# Substitutions in a minibinder against the Legionella macrophage killing protein

The starting design was a helical minibinder of 94 residues, with its second and third helices set against a Legionella protein, the macrophage killing protein with similarity to conjugation protein. All complexes here were modeled, so both structures and binding outcomes are predictions rather than measurements.

Target sequence, possibly a single domain: MKTMHYIRFACAISLVISSLAYDYTDRDVLSWAQQTLMETLSASYNDKPADNEAIQKKYYSAAWDQMVNFFHEKLDLIRSQQLTLHPRPLTNPVIVASGQLAGFQSWRVDQIFNIPELRANIRFSVLVINAKPDEDPPFLIESLNMQVENY

Starting binder: MSEVEREVKRRKREFKELIRRFKRGEASAEEVIEFAHELYLFAVLEVGMDSGFAVNLFLDIYHAVMRVDDEALDRKAEELFGRMEFVLREKARQ

This is the structural model for those sequences.
Amino acid sequence: MKTMHYIRFACAISLVISSLAYDYTDRDVLSWAQQTLMETLSASYNDKPADNEAIQKKYYSAAWDQMVNFFHEKLDLIRSQQLTLHPRPLTNPVIVASGQLAGFQSWRVDQIFNIPELRANIRFSVLVINAKPDEDPPFLIESLNMQVENY
Amino acid sequence: MSEVEREVKRRKREFKELIRRFKRGEASAEEVIEFAHELYLFAVLEVGMDSGFAVNLFLDIYHAVMRVDDEALDRKAEELFGRMEFVLREKARQ
């Protein structure tokens, strides 16, 4: 009896998620992903952990850890040369795949950024999911791949 | 006890049993993940848990299932229910 109630309840909740995901376009996802990456790359130079809280909340903790690792690798250079970073997109963001992750609608977004002060190009591939139904926009970066090309 | 509190207790019993079946090979990873996704929605929409925090716990559960990390699965499941119970206790005190 409880199992049957659970199954019916589960179906109803799945319908609610589908309705929320339907409210956002590919352009909304692309714009959000670009802005999030720009905010992250712009903020990392001088930010204290507490100042990063709003940006950090846009990432799954494991994805955020990858961003932290990148900045730790560059932090000595940034501080020793007193760099102010000016990241800029080199490409438009592009959805290269879409689907589902664990019941969330998902999009894989690719974009390349240049950070001239670090003499680096960064190729991002981020997995965005529609995961925060009480927020607008409801997006989260679940995972990311970074390929750093120093020049 | 409120209706939501009663529902939390029911879902806790059901998920613990599902996890036991999963560990024995009697339930699939898909079944556990589907239940966890519905728990996440319940936590956000009915209990009122912060969605950023809830989705992180859900993703922790998802990855624990996919890598067959039974200890992490137990720990994160317990954490999710504990946070729901905490949120409900805080609401009752207001």
């Amino acid at each position: 009896m409880k199992t049957m109630h659970y199954i019916r309840f589960a179906c109803a909740i799945s319908l609610v998620i589908s309705s929320l995901a339907y409210d956002y376009t590919d352009r909304d996802v692309l714009s959000w992903a670009q802005q999030t990456l720009m905010e992250t790359l712009s903020a990392s130079y001088n930010d204290k952990p507490a100042d990063n809280e709003a940006i950090q909340k846009k990432y799954y903790s494991a994805a955020w850890d990858q961003m932290v690792n990148f900045f730790h690798e560059k932090l000595d250079l940034i501080r020793s040369q007193q760099l102010t970073l000016h990241p800029r997109p080199l490409t438009n963001p592009v959805i290269v795949a879409s689907g589902q992750l664990a019941g969330f609608q998902s999009w894989r977004v690719d974009q390349i950024f240049n950070i001239p002060e670090l003499r680096a190009n960064i190729r991002f591939s981020v997995l965005v999911i529609n995961a925060k139904p009480d927020e607008d926009p409801p997006f989260l970066i679940e995972s990311l791949n970074m390929q750093v090309e120093n020049y | 006890m409120s209706e939501v509190e009663r529902e939390v207790k029911r879902r806790k019993r059901e998920f613990k049993e599902l996890i036991r079946r999963f560990k024995r090979g009697e339930a699939s990873a898909e079944e556990v993940i589907e239940f966890a996704h519905e728990l996440y929605l319940f936590a956000v929409l009915e209990v009122g848990m912060d969605s950023g925090f809830a989705v992180n716990l859900f993703l922790d559960i998802y990855h624990a299932v996919m890598r067959v990390d039974d200890e992490a699965l137990d720990r994160k499941a317990e954490e999710l229910f504990g946070r729901m119970e905490f949120v409900l206790r805080e609401k009752a005190r207001q």

On binder helix 2, I33, H37, Y40, V44 and L45 lay across two target loops, one around F104 and the other around P133. On helix 3, V55, F58, L59 and Y62 covered a largely hydrophobic surface that included target L101, A102, F104, I129 and L140. Polar contacts flanked it: binder S51 hydrogen-bonded to target D134 and E135, while binder N56, D60 and H63 bonded to the target's S61 backbone, Y60 and E142, respectively.

Each trial was built on and compared with the best design so far, called the working design. All substitutions were in the binder.

## Trial 1: R11→L, L45→F, L59→V, D60→G

Consider R11→L, L45→F, L59→V and D60→G, which together greatly worsened predicted binding. Binder L45 had touched target P133, L59 had rested against target Y60, I129 and E142, and D60 had supplied a hydrogen bond. The variant could not be placed reliably on the target, leaving no new contacts to interpret and no way to single out a cause.

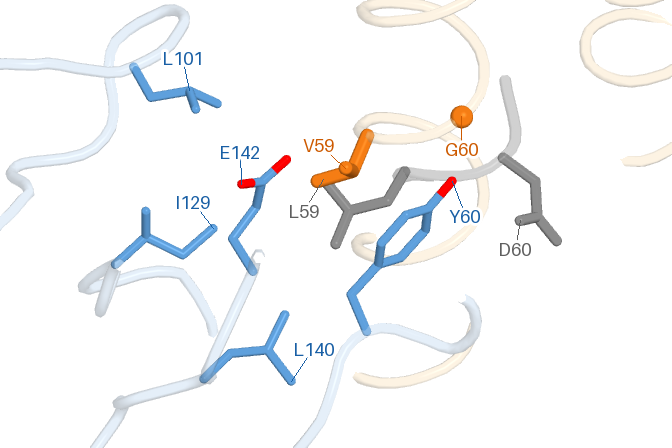
L59→V and D60→G near target Y60, I129 and E142, with old side chains gray, new ones orange and target residues blue. Here and below, any dashes link polar atoms that lie close in one sampled model; some don't hold up in repeat predictions, and the text doesn't count them.

## Trial 2: E38→D, S51→P

When E38→D and S51→P were introduced, predicted binding weakened. Position 38 had no lasting target contact either way. Proline 51 still touched target K132 but, lacking a hydroxyl, gave up the hydrogen bonds to D134 and E135. That loss was the likelier cause.

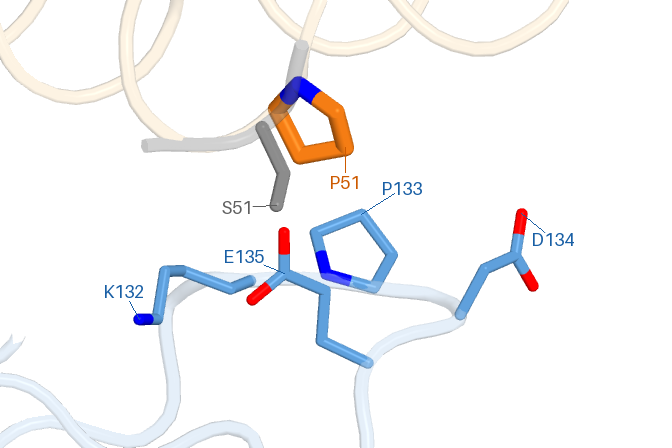
S51→P beside target K132, D134 and E135.

## Trial 3: E34→D, L45→A

With E34→D and L45→A, the binder was expected to bind much as before, and neither was kept. Position 34 stayed out of the interface. Alanine 45 no longer reached target P133, and binder H37 lost its contact with target G103, suggesting that both contacts were dispensable here.

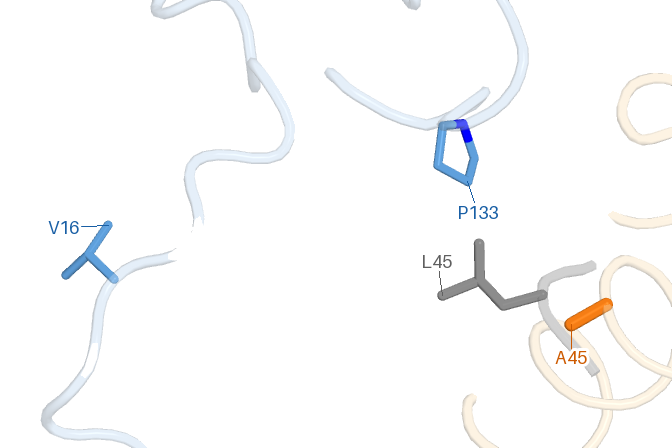
L45→A with target V16 and P133.

## Trial 4: F35→M, H37→F, E38→L, L59→I

Relative to the working design, F35→M, H37→F, E38→L and L59→I made a far poorer predicted binder. The binder shifted, and F37 met target I13, I17 and F104 instead of G103 and F104. Isoleucine 59 kept only target Y60, losing I129 and E142. Branching close to the backbone may have suited that site poorly, though the other substitutions could have contributed.

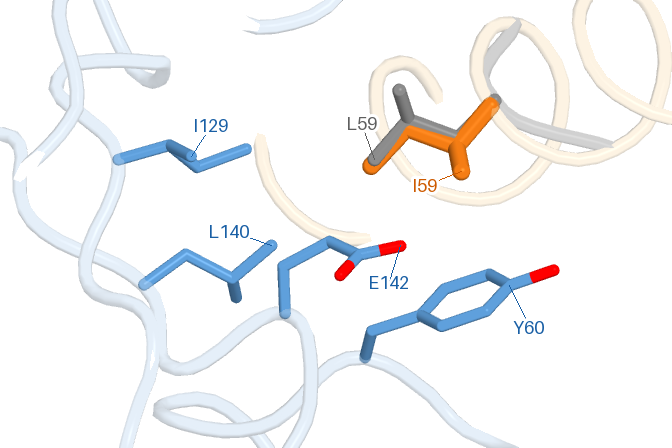
L59→I near target Y60, I129 and E142, with the old binder superimposed on the new pose.

## Trial 5: I33→V, S51→H

What I33→V and S51→H did to predicted binding was reduce it. Valine 33 fell short of target A102. Histidine 51 touched more of the target loop and hydrogen-bonded to D134 and the A131 backbone, but lost the bond to E135. A small serine may have fitted this acidic turn better, despite touching less of it.

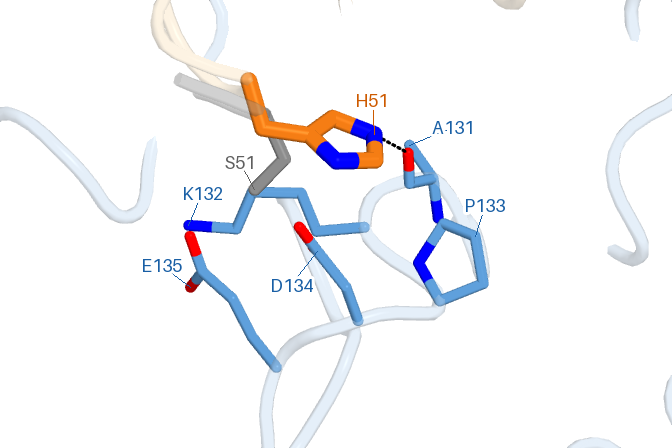
S51→H against the target loop from A131 to E135.

## Trial 6: I33→T

Consider I33→T, which left predicted binding about the same and was not carried forward. Threonine lost the contact with target A102, just as valine had. That contact therefore seemed to matter little, pointing to S51→H as the more probable problem in trial 5.

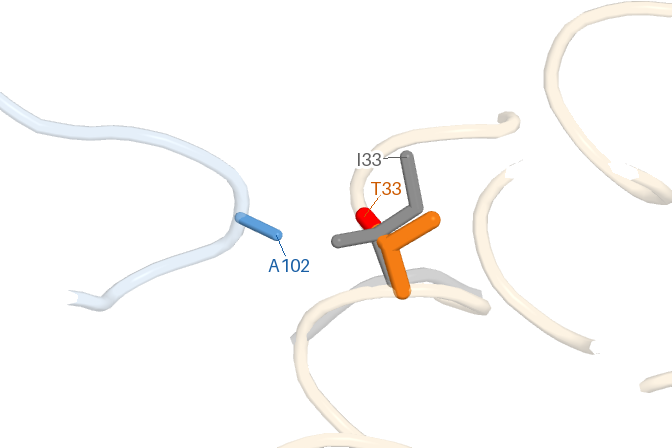
I33→T beside target A102.

## Trial 7: Y40→F

When Y40→F was introduced, predicted binding improved, and the variant became the working design. The ring stayed against target F104 and P133, while the hydrogen bond to the A131 backbone disappeared with the hydroxyl. A polar group must shed water to enter an interface, and this bond perhaps had not repaid that cost.

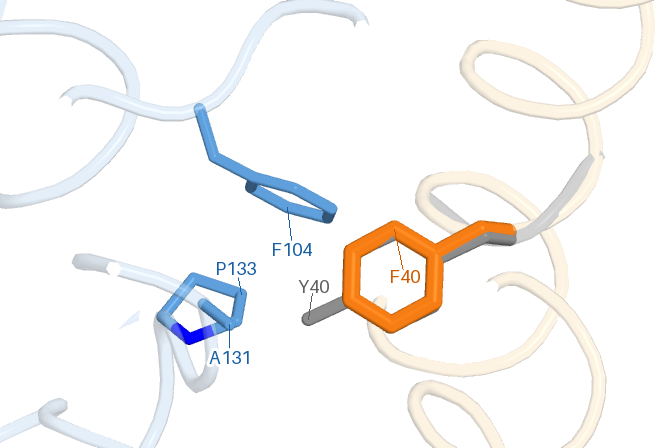
Y40→F among target F104, A131 and P133, with the old binder superimposed on the new pose.

## Trial 8: G52→Y, A72→T

With G52→Y and A72→T, the binder was expected to bind more avidly, and both were kept. Glycine 52 had only grazed target K132. Tyrosine reached target K57 and L140 and hydrogen-bonded to the backbone of Q56 and Y59, while binder N56 gained a bond to target S61. Position 72 stayed outside the interface, so the tyrosine probably supplied the gain by filling unused space, although it was not tested alone.

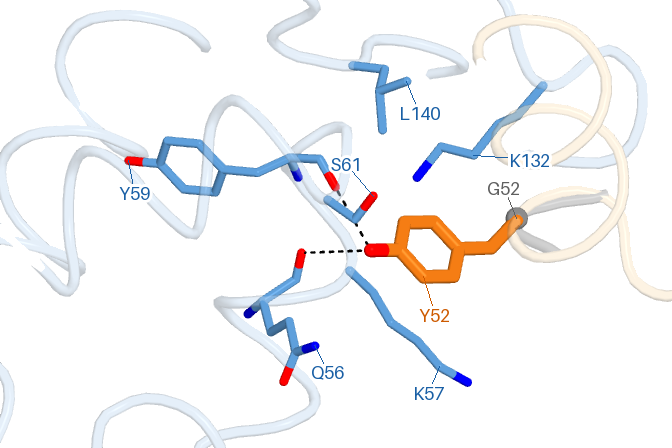
G52→Y near target Q56, K57, Y59 and L140, with the old binder superimposed on the new pose.

## Trial 9: E5→A, A36→G, E38→P, F86→E

Relative to the working design, E5→A, A36→G, E38→P and F86→E made a better predicted binder, and all four were carried forward. None of these positions held a stable target contact before or after. The binder settled differently, however, with H37 bonding to the target A102 backbone and binder L41 and V44 picking up contact with target P133. Glycine and proline usually destabilize helices and might have let helix 2 adjust, but the contacts did not reveal which substitution mattered.

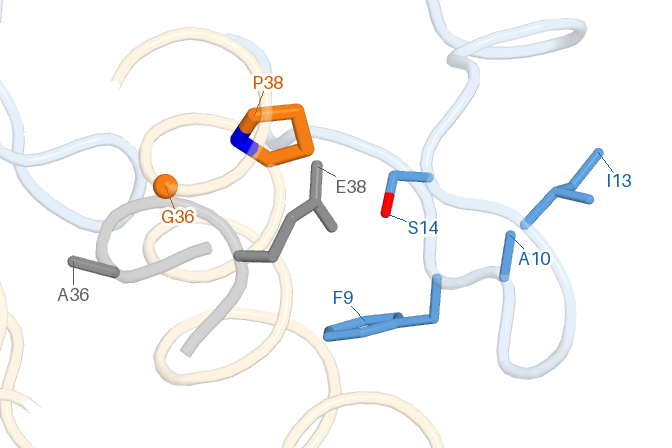
E38→P and A36→G with target F9, A10, I13 and S14.

## Trial 10: F40→L, V44→I, Y52→R, F58→M

What F40→L, V44→I, Y52→R and F58→M did to predicted binding was cut it sharply. In a shifted complex, arginine 52 kept only target K57, without tyrosine's backbone bonds. Leucine 40 lost target P133, methionine 58 lost target A102 and F104, and isoleucine 44 retained valine's partners. Removing three aromatic rings at once probably stripped away too much close packing.

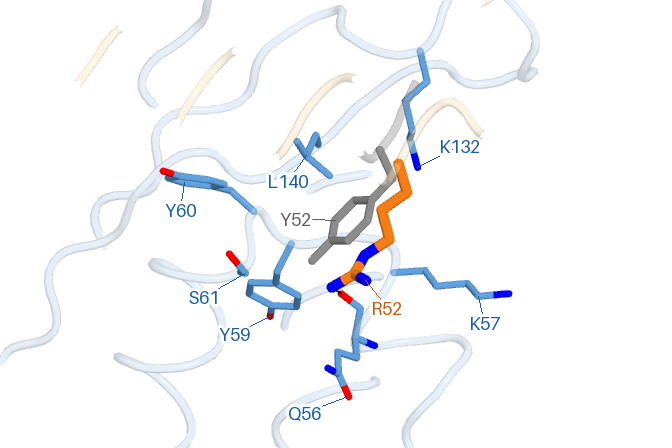
Y52→R near target Q56, K57, Y59 and L140.

## Trial 11: F40→W, H63→M

Consider F40→W and H63→M, which made computed binding much worse. Tryptophan added contact with target A131, but binder L41 and V44 came away from the P133 loop, as though the larger ring had crowded them off. Methionine 63 lost the hydrogen bond to target E142 and only brushed Y60. Either change could have been costly.

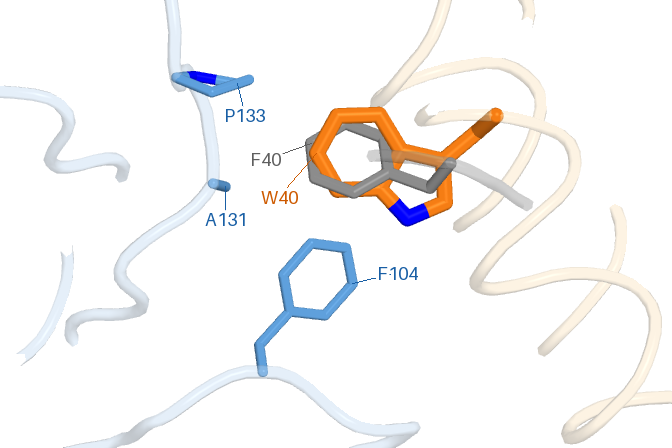
F40→W among target F104, A131 and P133.

## Trial 12: E3→N, V44→I, V55→L, Y62→K

When E3→N, V44→I, V55→L and Y62→K went in, predicted binding fell steeply. Leucine 55 additionally reached target A131 and K132, while binder F40 lost target P133 and binder S51 lost target K132. Lysine 62 formed a salt bridge with target E142 but gave up A102. The new contacts apparently failed to compensate for disturbed packing nearby.

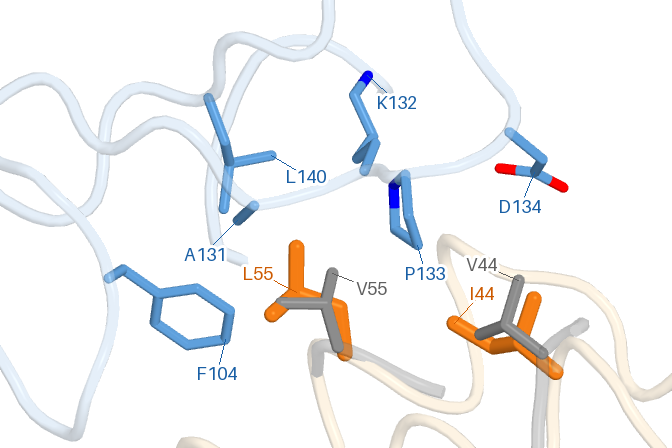
V55→L and V44→I with target F104, L140 and the loop from A131 to D134.

## Trial 13: H37→E

With H37→E, the binder was expected to bind less avidly. Histidine had hydrogen-bonded to the target A102 backbone and leaned on G103 and F104, whereas glutamate kept only G103. This lone substitution suggested that the site favored a ring able to donate a hydrogen bond, and a carboxylate offered neither feature.

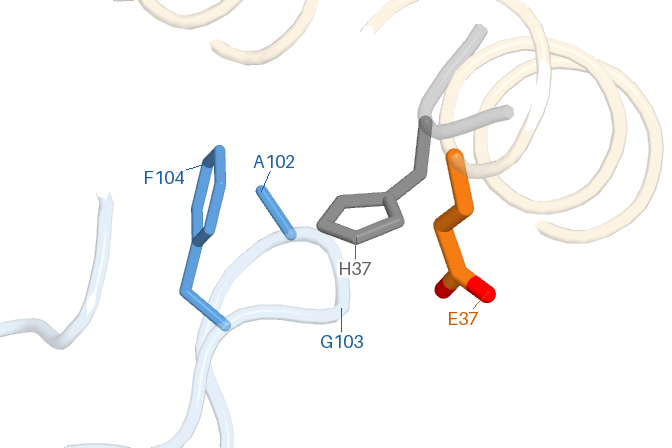
H37→E beside target A102, G103 and F104.

## Trial 14: F40→Y, L59→S

Relative to the working design, F40→Y and L59→S gave a far poorer binder in the prediction. Tyrosine restored the bond to the target A131 backbone, but serine 59 lost target I129 and E142. The binder also moved, separating its V55 from target F104 and its F58 from target A102. Tyrosine had already trailed phenylalanine in trial 7, and a small polar residue in the hydrophobic center likely added to the damage.

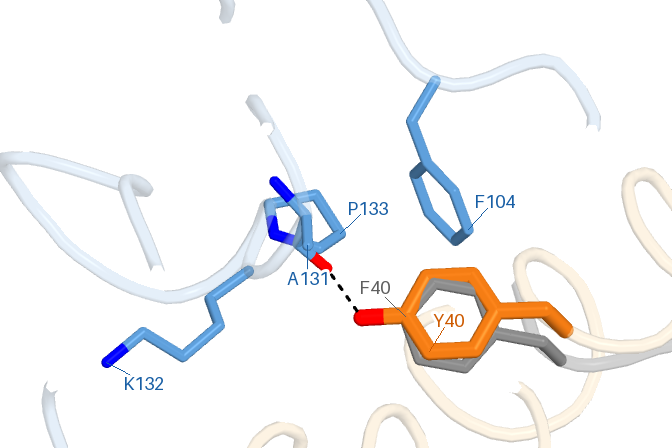
F40→Y near target F104, A131 and P133.

## Trial 15: F42→I, S51→P, Y52→D, F58→Q

The effect of F42→I, S51→P, Y52→D and F58→Q was a large drop in predicted binding. Aspartate 52 made salt bridges with target K57 and K132, but sat near the negative E135 and lacked tyrosine's backbone bonds. Proline again removed the hydrogen bonds at 51, glutamine 58 lost target A102, and the binder shifted. Pairing charges was apparently not enough to offset these combined losses.

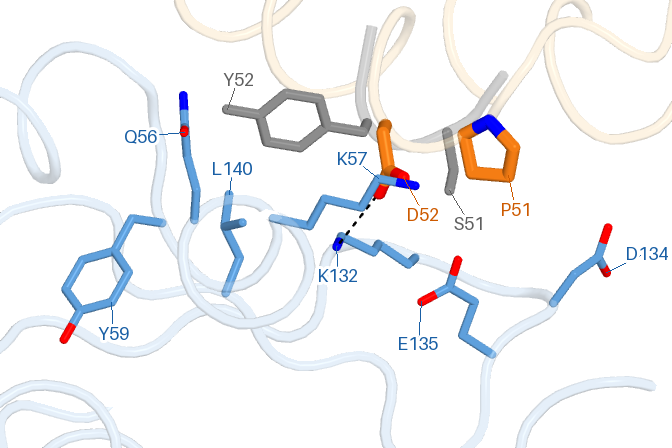
Y52→D and S51→P near target K57, K132, D134 and E135.

## Trial 16: L59→V

Consider L59→V, which on its own worsened predicted binding. Valine still touched target Y60 and E142 but no longer reached I129. Isoleucine and serine had lost that same contact in their respective variants, so leucine's shape and reach toward I129 were probably what suited this position.

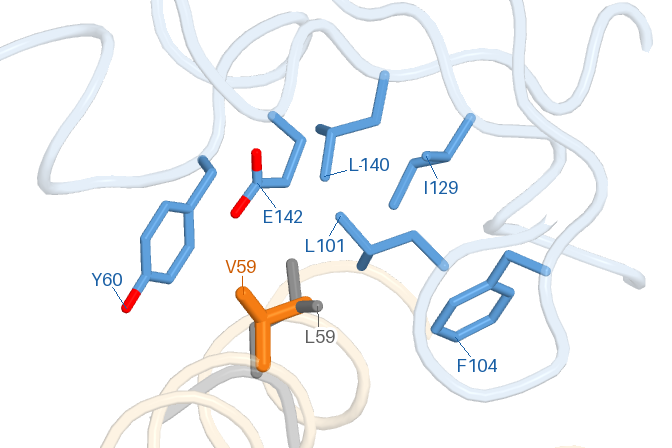
L59→V among target Y60, I129, L140 and E142.

## Trial 17: R11→I, E46→V, D60→N, Y62→R

When R11→I, E46→V, D60→N and Y62→R were introduced, modeled binding weakened. Asparagine 60 preserved the hydrogen bond to target Y60, but arginine 62 lost target A102 and valine 46 lost target A10. The repositioned binder gained contacts with target F9, I13, V16 and L20, while its L59 left target I129. Extra contact with the target's N-terminal segment seemed a poor exchange for central packing.

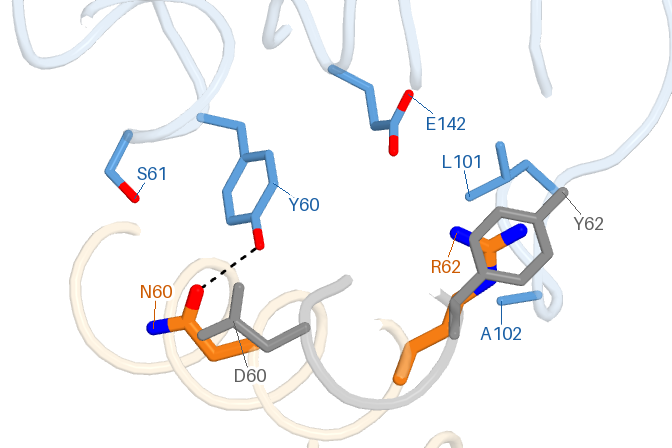
Y62→R and D60→N near target Y60, L101 and A102.

## Trial 18: P38→D

With P38→D, the binder was expected to bind about as before, and the working design was retained. Neither residue made lasting contact with the target, though binder L41 lost target P133. The proline itself therefore appeared unnecessary for maintaining the gain from trial 9.

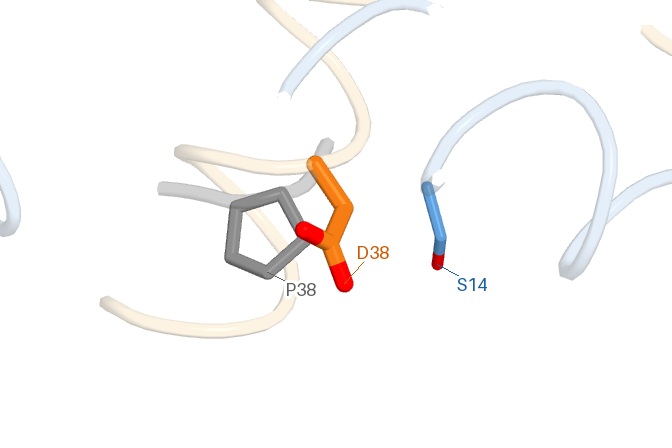
P38→D with target S14.

## The final design and what the target favored

The best design came from trial 9 and was predicted to bind far better than the start, with a confidently modeled interface. It carried E5→A, A36→G, E38→P, Y40→F, G52→Y, A72→T and F86→E.

Final binder: MSEVAREVKRRKREFKELIRRFKRGEASAEEVIEFGHPLFLFAVLEVGMDSYFAVNLFLDIYHAVMRVDDETLDRKAEELFGRMEEVLREKARQ

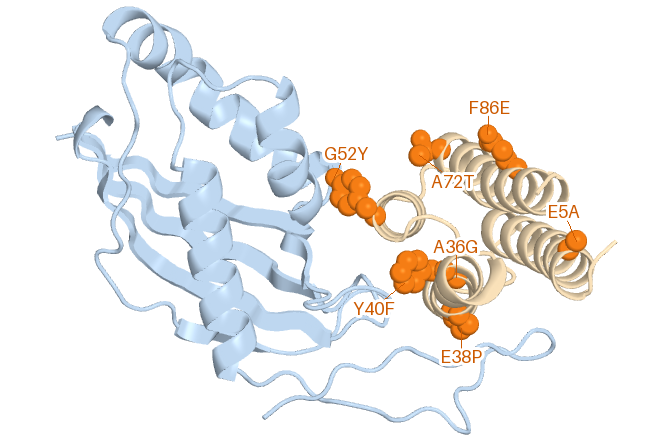
The whole final complex, with the target pale blue, the binder pale orange and side chains that differ from the start as orange spheres.

The predictions favored a closely fitted hydrophobic center with hydrogen bonds around it. Single substitutions gave the clearest preferences: phenylalanine over tyrosine at binder position 40, against target F104 and P133; leucine over valine at 59, reaching target I129; and histidine over glutamate at 37, beside the target A102 loop.

Combined substitutions supported, less directly, serine at 51 for target D134 and E135, and tyrosine at 52 for the target backbone at Q56 and Y59. They also argued for keeping the binder's compact V55, aromatic F58 and Y62, and hydrogen-bonding H63. Binder positions 33, 34, 38 and 45 tolerated at least some change.

The predictions disfavored shortening the side chain at 59, along with variants that added bulk at 40 or 55, put proline or histidine at 51, or traded interface rings for charged residues, even when a new salt bridge formed.